A nanobody against the cyclin-dependent kinases regulatory subunit

Our starting design is a nanobody of 122 residues that sits against the helices and neighbouring loops of its target, the eukaryotic cyclin-dependent kinases regulatory subunit. Nothing here has been measured: every structure and every effect on binding is a computational prediction.

Here is the target: MSKKQIYYSDKYTDEEFEYRHVVLPKQLSKLVPTSHLMTEEEWRGLGVQQSQGWIHYMIHKPEPHILLFRRPLPKD

And here is the starting binder: QVQLVESGGGLVQPGGSLRLSCAASGRTFSSDSLKSMAWFRQAPGQGLEAVATIIIRSGRAYYADSVKGRFTISRDNSKNTLYLQMNSLRAEDTAVYYCAAIVVDGEFSVYWGQGTLVTVSS

Backbone model:
């Protein structure tokens, strides 16, 4: 058995979106698709736990196990 | 406290087929906590390569480009068993094949089997 941690960054924002990155254990990097952005089902299948609304919006090609997420900021 | 036991490896000729099984057991497996299962392989002198992944809730599968169209991952939930059907085997498929399970049950864990050897040779 291997117990590895998933790292969840602090959130950061621009005018439209809230962002975060999530770092998987490197041994799982080979499970991250290189040809498409993951659906919620897919990244939850890799063990990521976060609230609804997060969108995997970019593949971090140098280190694919670093998952880049964003979600729309609430509007008034 | 999840155990994974692979079986079904062996010697096969190029163009042949094998079906690998991975039996899962233990207290940490529940319908909610098992998120996905996967097959990895490691060829002699090479690094670990992901072969196929299945999302447990949906049954949706994903494959490495090197095996698409030849390998099929599946799971029988009633037997708590993962399968890899390997068709049209090639010499480059020779490797130790490992089963892995991604479990989230309060905490994140990855469980690995001991591996089963597949040798593709004439």
């Amino acid at each position: 058995m291997s117990k590895k941690q998933i790292y969840y960054s602090d959130k950061y924002t621009d005018e439209e979106f809230e962002y975060r990155h999530v770092v998987l254990p490197k041994q799982l990097s080979k499970l991250v698709p290189t040809s498409h952005l993951m659906t919620e089902e897919e990244w939850r299948g890799l063990g990521v736990q976060q609230s609804q609304g997060w969108i995997h919006y970019m593949i971090h090609k140098p280190e694919p196990h670093i998952l880049l997420f964003r979600r729309p900021l609430p509007k008034d | 406290q999840v155990q994974l036991v692979e079986s079904g490896g062996g010697l096969v000729q190029p163009g042949g087929s094998l079906r690998l099984s991975c039996a899962a057991s233990g207290r940490t497996f529940s319908s909610d906590s098992l998120k996905s299962m996967a097959w990895f392989r490691q060829a002699p002198g090479q690094g670990l390569e992901a072969v196929a992944t299945i999302i447990i809730r949906s049954g949706r599968a994903y494959y490495a480009d090197s095996v698409k169209g030849r390998f099929t991952i599946s799971r029988d939930n009633s037997k708590n068993t993962l399968y890899l059907q390997m068709n049209s085997l090639r010499a480059e498929d020779t490797a130790v094949y490992y089963c892995a399970a991604i479990v989230v049950d309060g905490e994140f864990s990855v469980y690995w089997g001991q591996g089963t050897l597949v040798t593709v040779s004439s």

Numbering runs sequentially along each chain, rather than by an antibody scheme, and mutations are always in the binder. Its third binding loop, CDR3, lays I102, F108 and V110 around the target's L28 and reaches to the target's N-terminus. CDR2 makes polar contacts with the target's E41 and E42, CDR1 rests on the target's G45, and the framework leans against the target's K30 and L31. We compare each variant with the best design so far, which I'll call the template.

We begin in CDR3 with V104Y and V110Q. V104 rests on the target's G47 and Q49, while V110 touches the target's L28 and makes a backbone hydrogen bond with its S2. By prediction, this variant probably binds far less strongly. It has no reliable pose, so we cannot tell whether the added bulk, the added polarity or both are responsible.

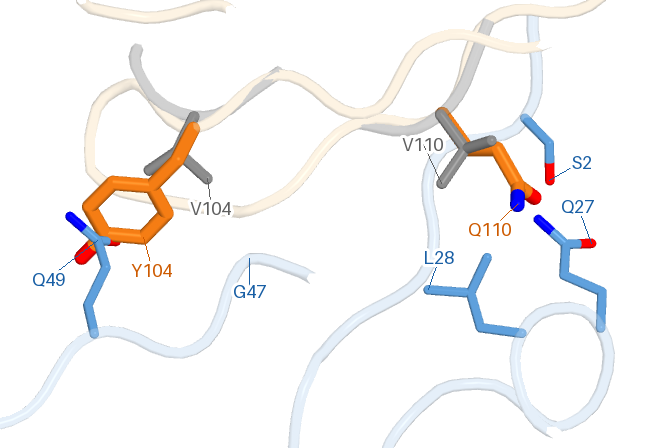
V110Q and V104Y are laid onto the earlier design's pose near the target's S2, L28, G47 and Q49, with old side chains gray, new ones orange and target residues blue. In every panel, a dashed line is a polar contact in that particular model; a bond that most other predictions lack is treated as absent in the text.

Next come S58R, I102L and S109D. S58 hydrogen-bonds to the target's E41, I102 sits against its L28 and L46, and S109 grazes its S2 and K3. Against the target, this variant performs far worse than the template in the calculations. Again no pose can be trusted. A reshaped hydrophobic contact or either new charge might be the trouble. We keep the starting design.

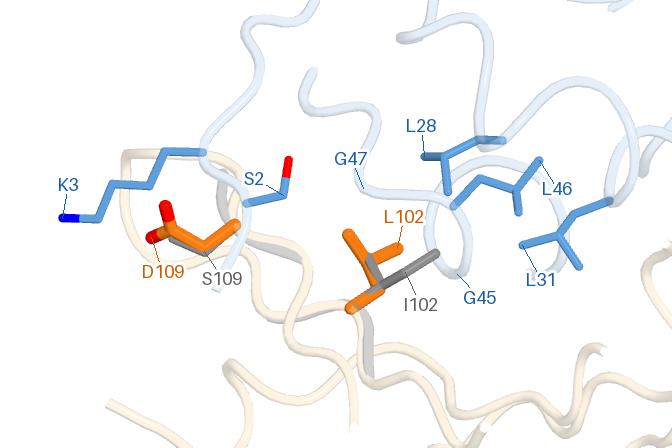
I102L and S109D are laid onto the earlier pose beside the target's S2, K3, L28 and L46.

Now take T53Y, in CDR2, where the threonine only brushes the target's L31. Judged against the template, this variant's predicted hold on the target is firmer. The tyrosine lies against both L31 and L46 of the target, so its ring probably covers hydrophobic surface that threonine is too short to reach. We carry T53Y forward.

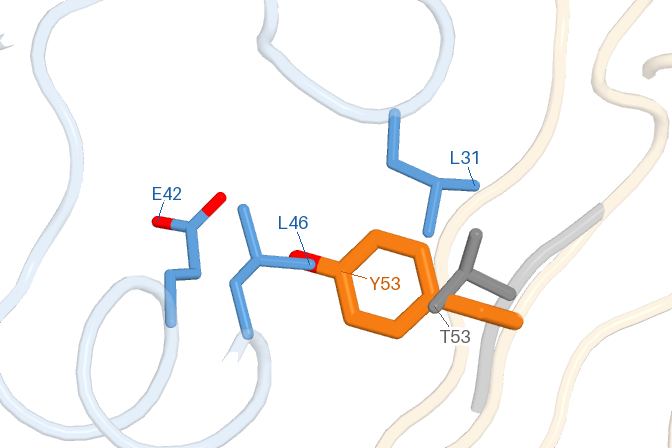
T53Y is shown with the target's L31, E42 and L46.

Back in CDR3, we have S109A with V110L. In this template S109 touches the target's M1, and V110 still meets the target's S2 and L28. As a result of the pair, predicted affinity is gained. A109 has no lasting contact, and L110 stays on L28 without the backbone bond to S2. Leucine may suit that hydrophobic spot, but the contacts don't explain the gain, and we can't credit either mutation alone. Both join the template.

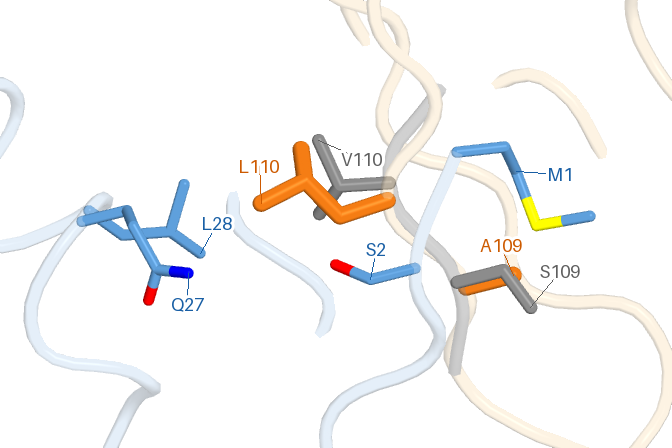
V110L and S109A appear beside the target's M1, S2, Q27 and L28.

What about F108V? This CDR3 phenylalanine spreads across the target's K4, I6, P25, L28 and G47. The variant is predicted to bind the target worse. Valine keeps I6 and G47 and adds a backbone hydrogen bond with K4. Elsewhere, the binder's F40 reaches the target's K30, and its L110 the target's K4 and Q27. In this template, those additions apparently fail to make up for losing the ring, so F108 stays.

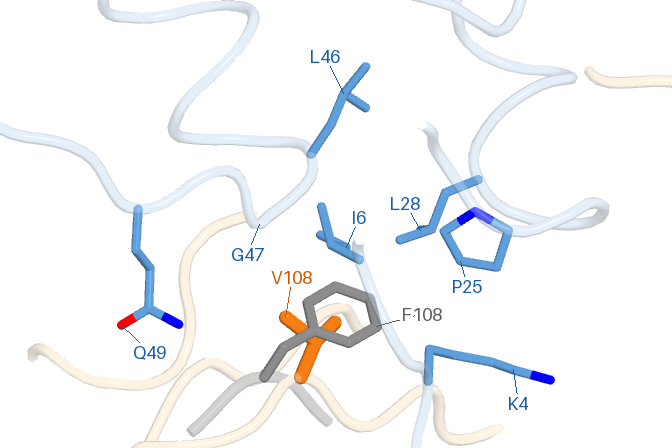
F108V is shown among the target's K4, I6, P25, L28 and G47.

R60K changes a CDR2 arginine that, in the present template, only skims the target's E41. Under R60K, predicted binding is essentially unaffected. Lysine skims E41 too, and exchanging one positive side chain for another at so light a contact probably matters little. The template stands.

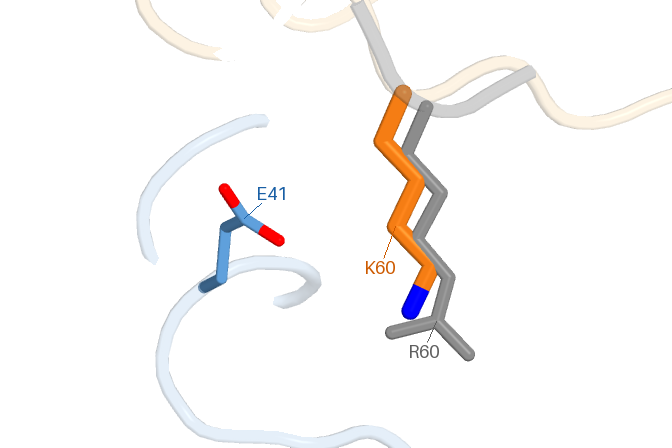
R60K is shown next to the target's E41.

Now pair R60K with K35R. K35, in CDR1, lies against the target's G45, and R60 has that faint contact with the target's E41. By prediction, this variant probably binds about as strongly as the template. Both replacements keep the charge and the contact of the old residue, which would explain the tie. Neither is kept.

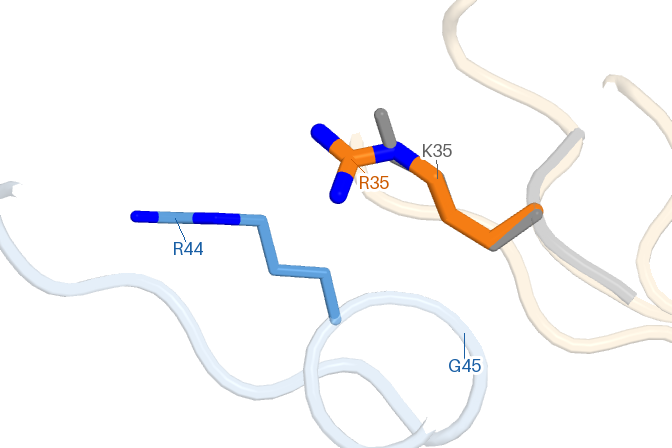
K35R appears beside the target's R44 and G45.

Then we have K35R alone, again replacing the lysine that rests on the target's G45. This variant is computed to perform on par with the template. Arginine rests on the same glycine, so either long, basic side chain seems to serve, and the template is unchanged.

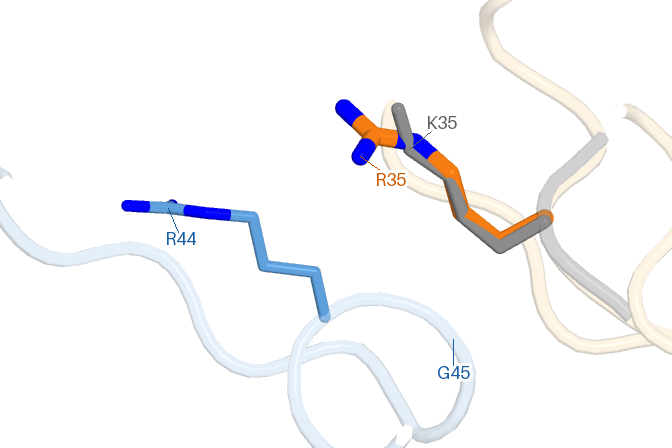
The single mutation K35R is shown with the target's R44 and G45.

T28S alters a CDR1 threonine that has no regular contact with the target. The variant's modelled hold is neither firmer nor looser than the template's. Serine makes no regular contact either, so the missing methyl group presumably goes unnoticed. We keep the threonine.

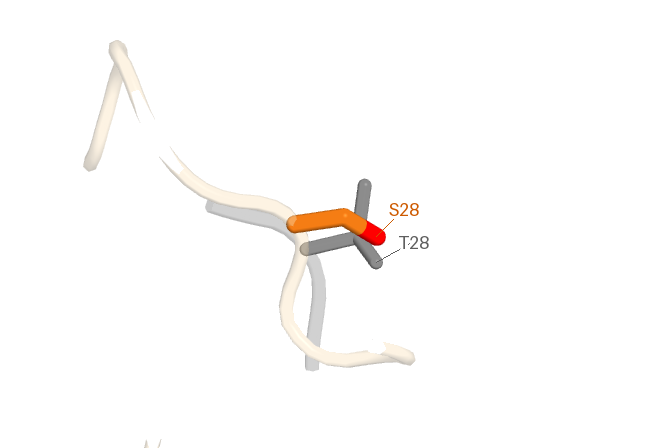
T28S is shown with no target residue close enough to draw.

Next, K35R comes with R57K. K35 touches the target's G45, while R57, in CDR2, has no steady partner on the target. Predicted affinity is neither gained nor lost. R35 stays on G45, K57 finds no partner, and the binder's W112 takes over from Y111 against the target's M1. That looks like an even exchange, and we leave the template alone.

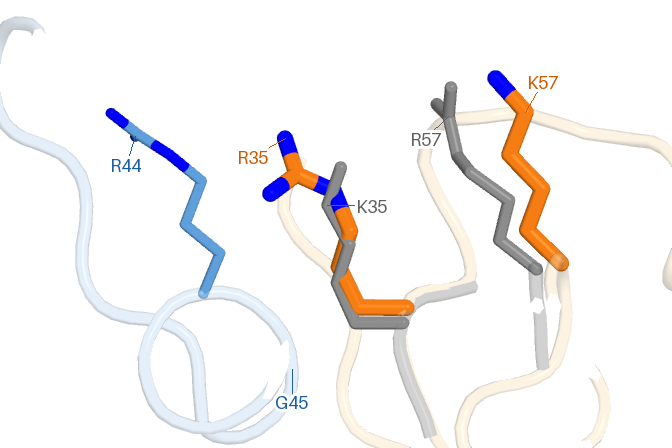
K35R and R57K are shown with the target's R44 and G45.

Consider D32Y, R60K and Y62I together. D32, in CDR1, makes no lasting contact, R60 grazes the target's E41, and Y62, in CDR2, lies on the target's E42. This variant is expected to bind about equally well. Y32 remains unengaged, K60 forms a salt bridge with E42, and I62 keeps the packing there. The binder's Y53 also gains a hydrogen bond to the backbone of E42. New polar contacts need not bring a net gain, perhaps because their partners must give up water to make them. The template stays.

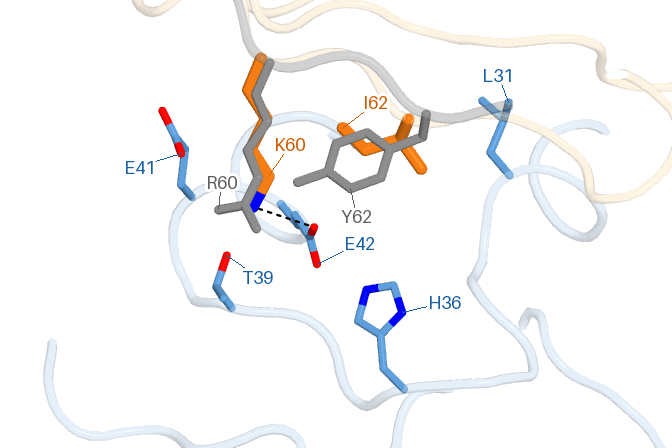
R60K and Y62I appear near the target's H36, T39, E41 and E42.

Now we have A38Y, S58H and Y62H. A38 sits against the target's L31, S58 hydrogen-bonds to its E41, and Y62 rests on its E42. Under these mutations, predicted binding is far worse. No dependable pose emerges. A tyrosine may not fit where an alanine already touches the target, though either histidine could also contribute.

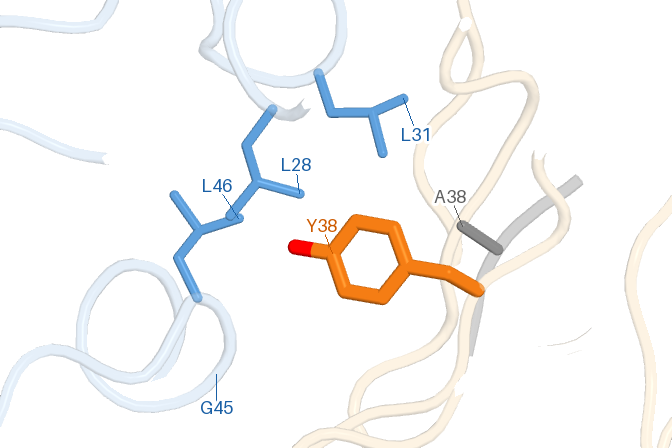
A38Y is shown with the target's L28, L31, G45 and L46.

Another variant combines I55Y, I102V and F108N. I55, in CDR2, touches the target's E41, I102 its L28 and L46, and F108 the broad patch around its I6, P25 and L28. The prediction is that this variant probably binds far less strongly. It cannot be placed on the target with any certainty. Stripping hydrophobic surface from CDR3 is a plausible cause, but we can't separate that from I55Y.

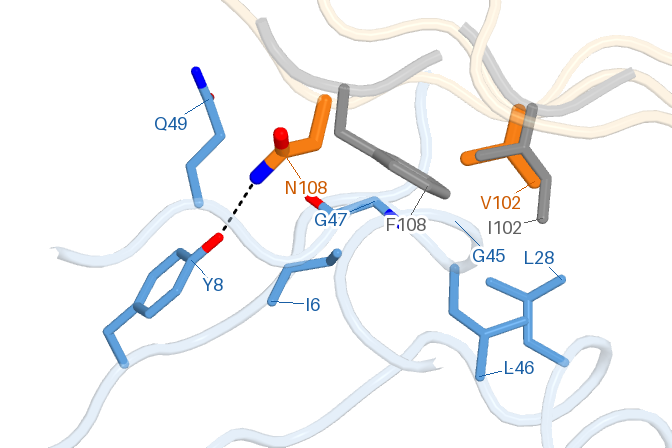
F108N and I102V appear among the target's I6, L28, L46 and G47.

Y53T restores the original threonine in place of the tyrosine lying on the target's L31 and L46. Against the target, this variant is computed to perform worse than the template. Threonine hardly reaches L31 and loses L46, although the binder's S36 gains contact with the target's G45. This supports the idea that the ring helps by spanning both leucines, and Y53 stays.

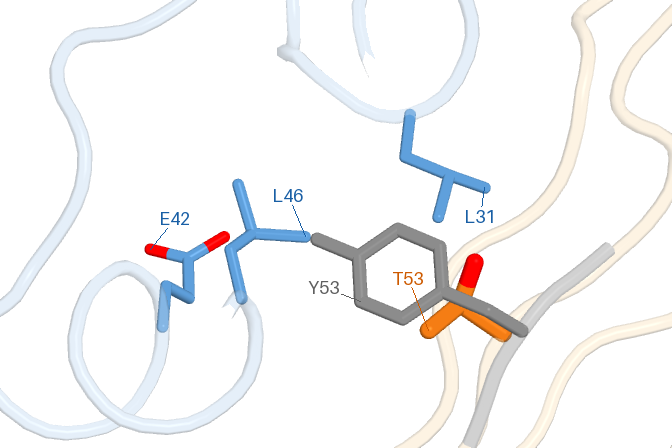
Y53T is shown beside the target's L31, E42 and L46.

Here is I55Y by itself, replacing the isoleucine that leans on the target's E41. Judged against the template, its predicted hold is looser. The tyrosine settles on the target's E42 and G45 instead, and the binder's Y62 loses its own contact with E42. The larger ring may be displacing its neighbour, and we keep I55.

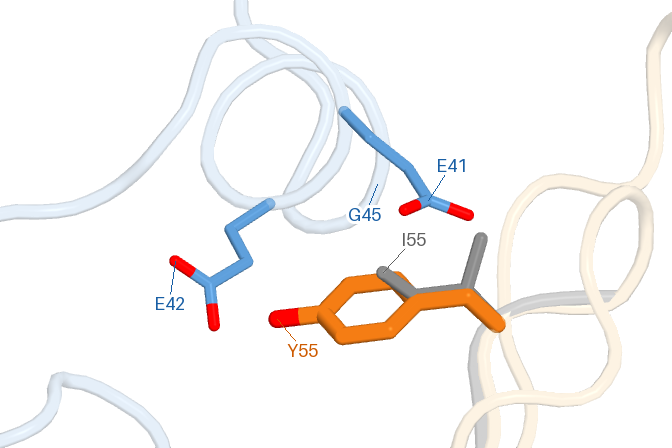
I55Y is shown with the target's E41, E42 and G45.

Now combine K35R, Y62I and F108V. K35 rests on the target's G45, Y62 on its E42, and F108 on its K4, I6, P25, L28 and G47. As a result of these mutations, a great deal of predicted affinity is gained, and all three enter the template. R35 stays on G45, I62 touches the target's P33 as well as E42, and V108 lies against K4 and G47, with a backbone hydrogen bond to K4. The binder's Y53 bonds to the backbone of E42, its S36 meets G45, and its F40 meets the target's K30. Meanwhile, its V104 leaves G47 and its L110 leaves L28.

Recall the earlier predictions: K35R is neutral alone, Y62I belongs to a neutral variant, and F108V alone is harmful. Perhaps smaller side chains at 62 and 108 together let the binder settle differently. But we have seen each new hydrogen bond before without a gain, so the credit belongs to the combination.

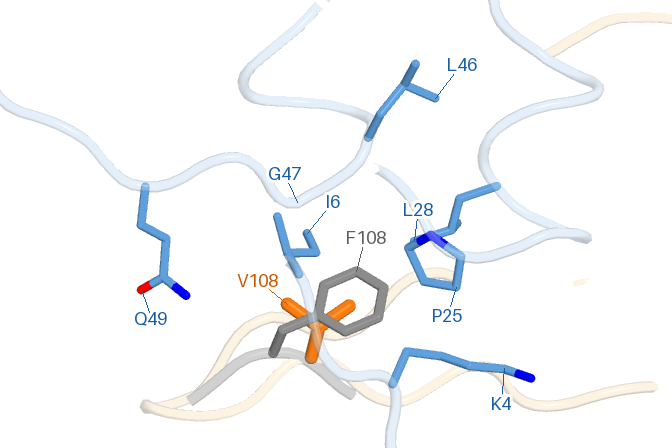
F108V appears with the target's K4, I6, P25, L28 and G47.

From this template we make I62D, changing the isoleucine that touches the target's P33 and E42. The variant is predicted to bind the target far worse. Aspartate only brushes the target's P33 and H36. The binder's Y53 loses its bond to E42 and its contact with the target's L46, and its A50 comes off the target's L31, though its I55 picks up E42. A negative charge near that glutamate is probably repelled, and the lost packing may unsettle the neighbours.

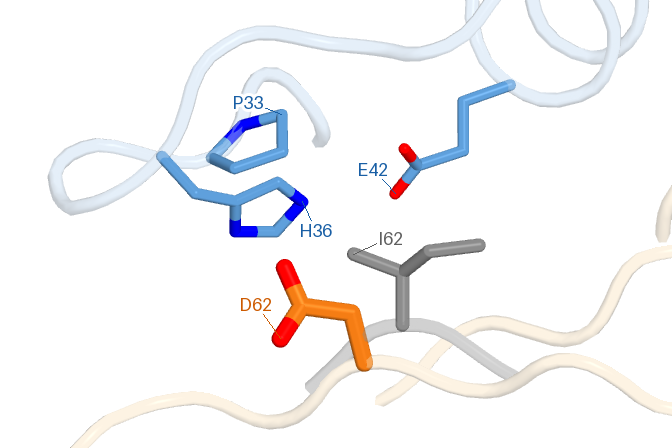
I62D is shown near the target's P33, H36 and E42.

Y53T with I62Y returns two CDR2 positions to their starting residues. Y53 covers the target's L31 and L46 and bonds to the backbone of its E42, while I62 touches its P33 and E42. Under this pair, modelled binding is far worse. There is no trustworthy pose to inspect. Losing Y53 probably contributes, as it does alone, but the share due to I62Y is unknown.

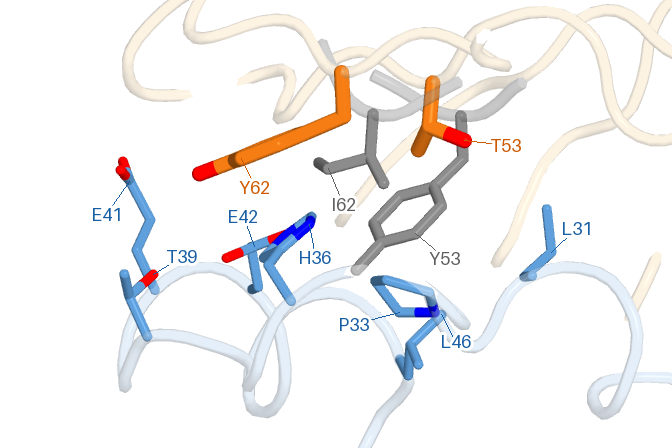
I62Y and Y53T appear with the target's L31, P33, E42 and L46.

E107N replaces a CDR3 glutamate that lies against the target's K3 and forms a salt bridge with it. By prediction, this variant probably binds about as strongly as the template. Asparagine keeps no steady contact, which suggests that the bridge adds little, as is common for charge pairs exposed to water. The template keeps E107.

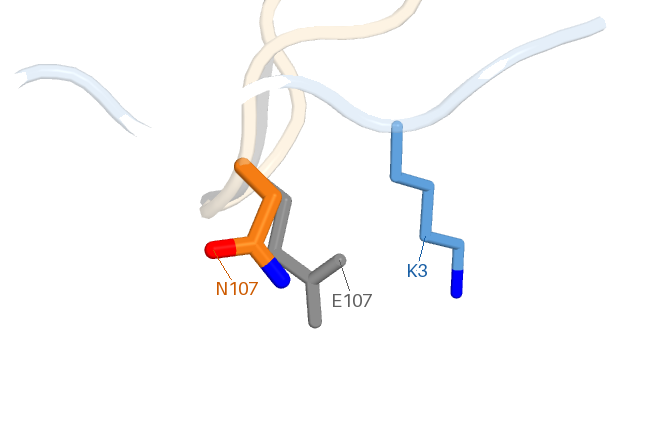
E107N is shown beside the target's K3.

The best design overall therefore carries K35R, T53Y, Y62I, F108V, S109A and V110L. It is predicted to bind far better than the starting design, and its interface is modelled with confidence.

Here is its sequence: QVQLVESGGGLVQPGGSLRLSCAASGRTFSSDSLRSMAWFRQAPGQGLEAVAYIIIRSGRAIYADSVKGRFTISRDNSKNTLYLQMNSLRAEDTAVYYCAAIVVDGEVALYWGQGTLVTVSS

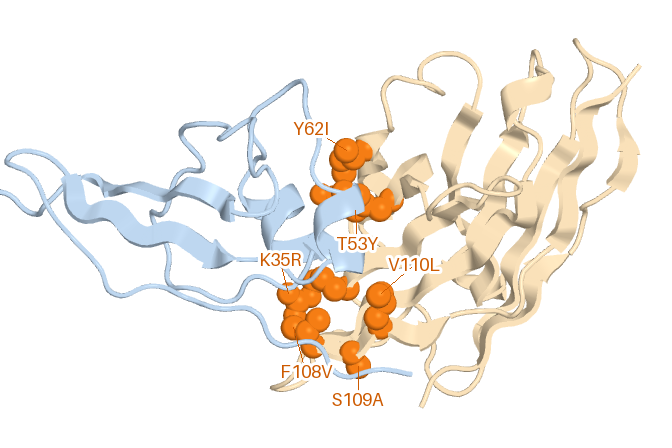
The whole final complex is shown with the target pale blue, the binder pale orange and the side chains that differ from the start as orange spheres.

So what does this target want from a binder? The predictions favor hydrophobic cover for its L28, L31 and L46, most clearly from a tyrosine at binder position 53, with A38, F40, A50 and I102 alongside. Near the target's E41 and E42, they favor isoleucine over tyrosine at 55, and the best design retains a hydrogen bond from S58. They favor isoleucine at 62 and valine at 108 as a set with R35, where V108 pairs with the backbone of the target's K4. They also favor A109 and L110 together, which in the final model lie along the target's N-terminus, with the backbone bond to its S2 restored.

The predictions are largely indifferent to the tested changes at binder positions 28, 32, 57, 60 and 107. They argue against aspartate at 62, threonine at 53, tyrosine at 55 and valine at 108 on its own. They also counsel caution at 38, 102 and 104, although those positions change only in combinations. Above all, they favor judging side chains together, since a mutation that costs predicted affinity alone can belong to the best design.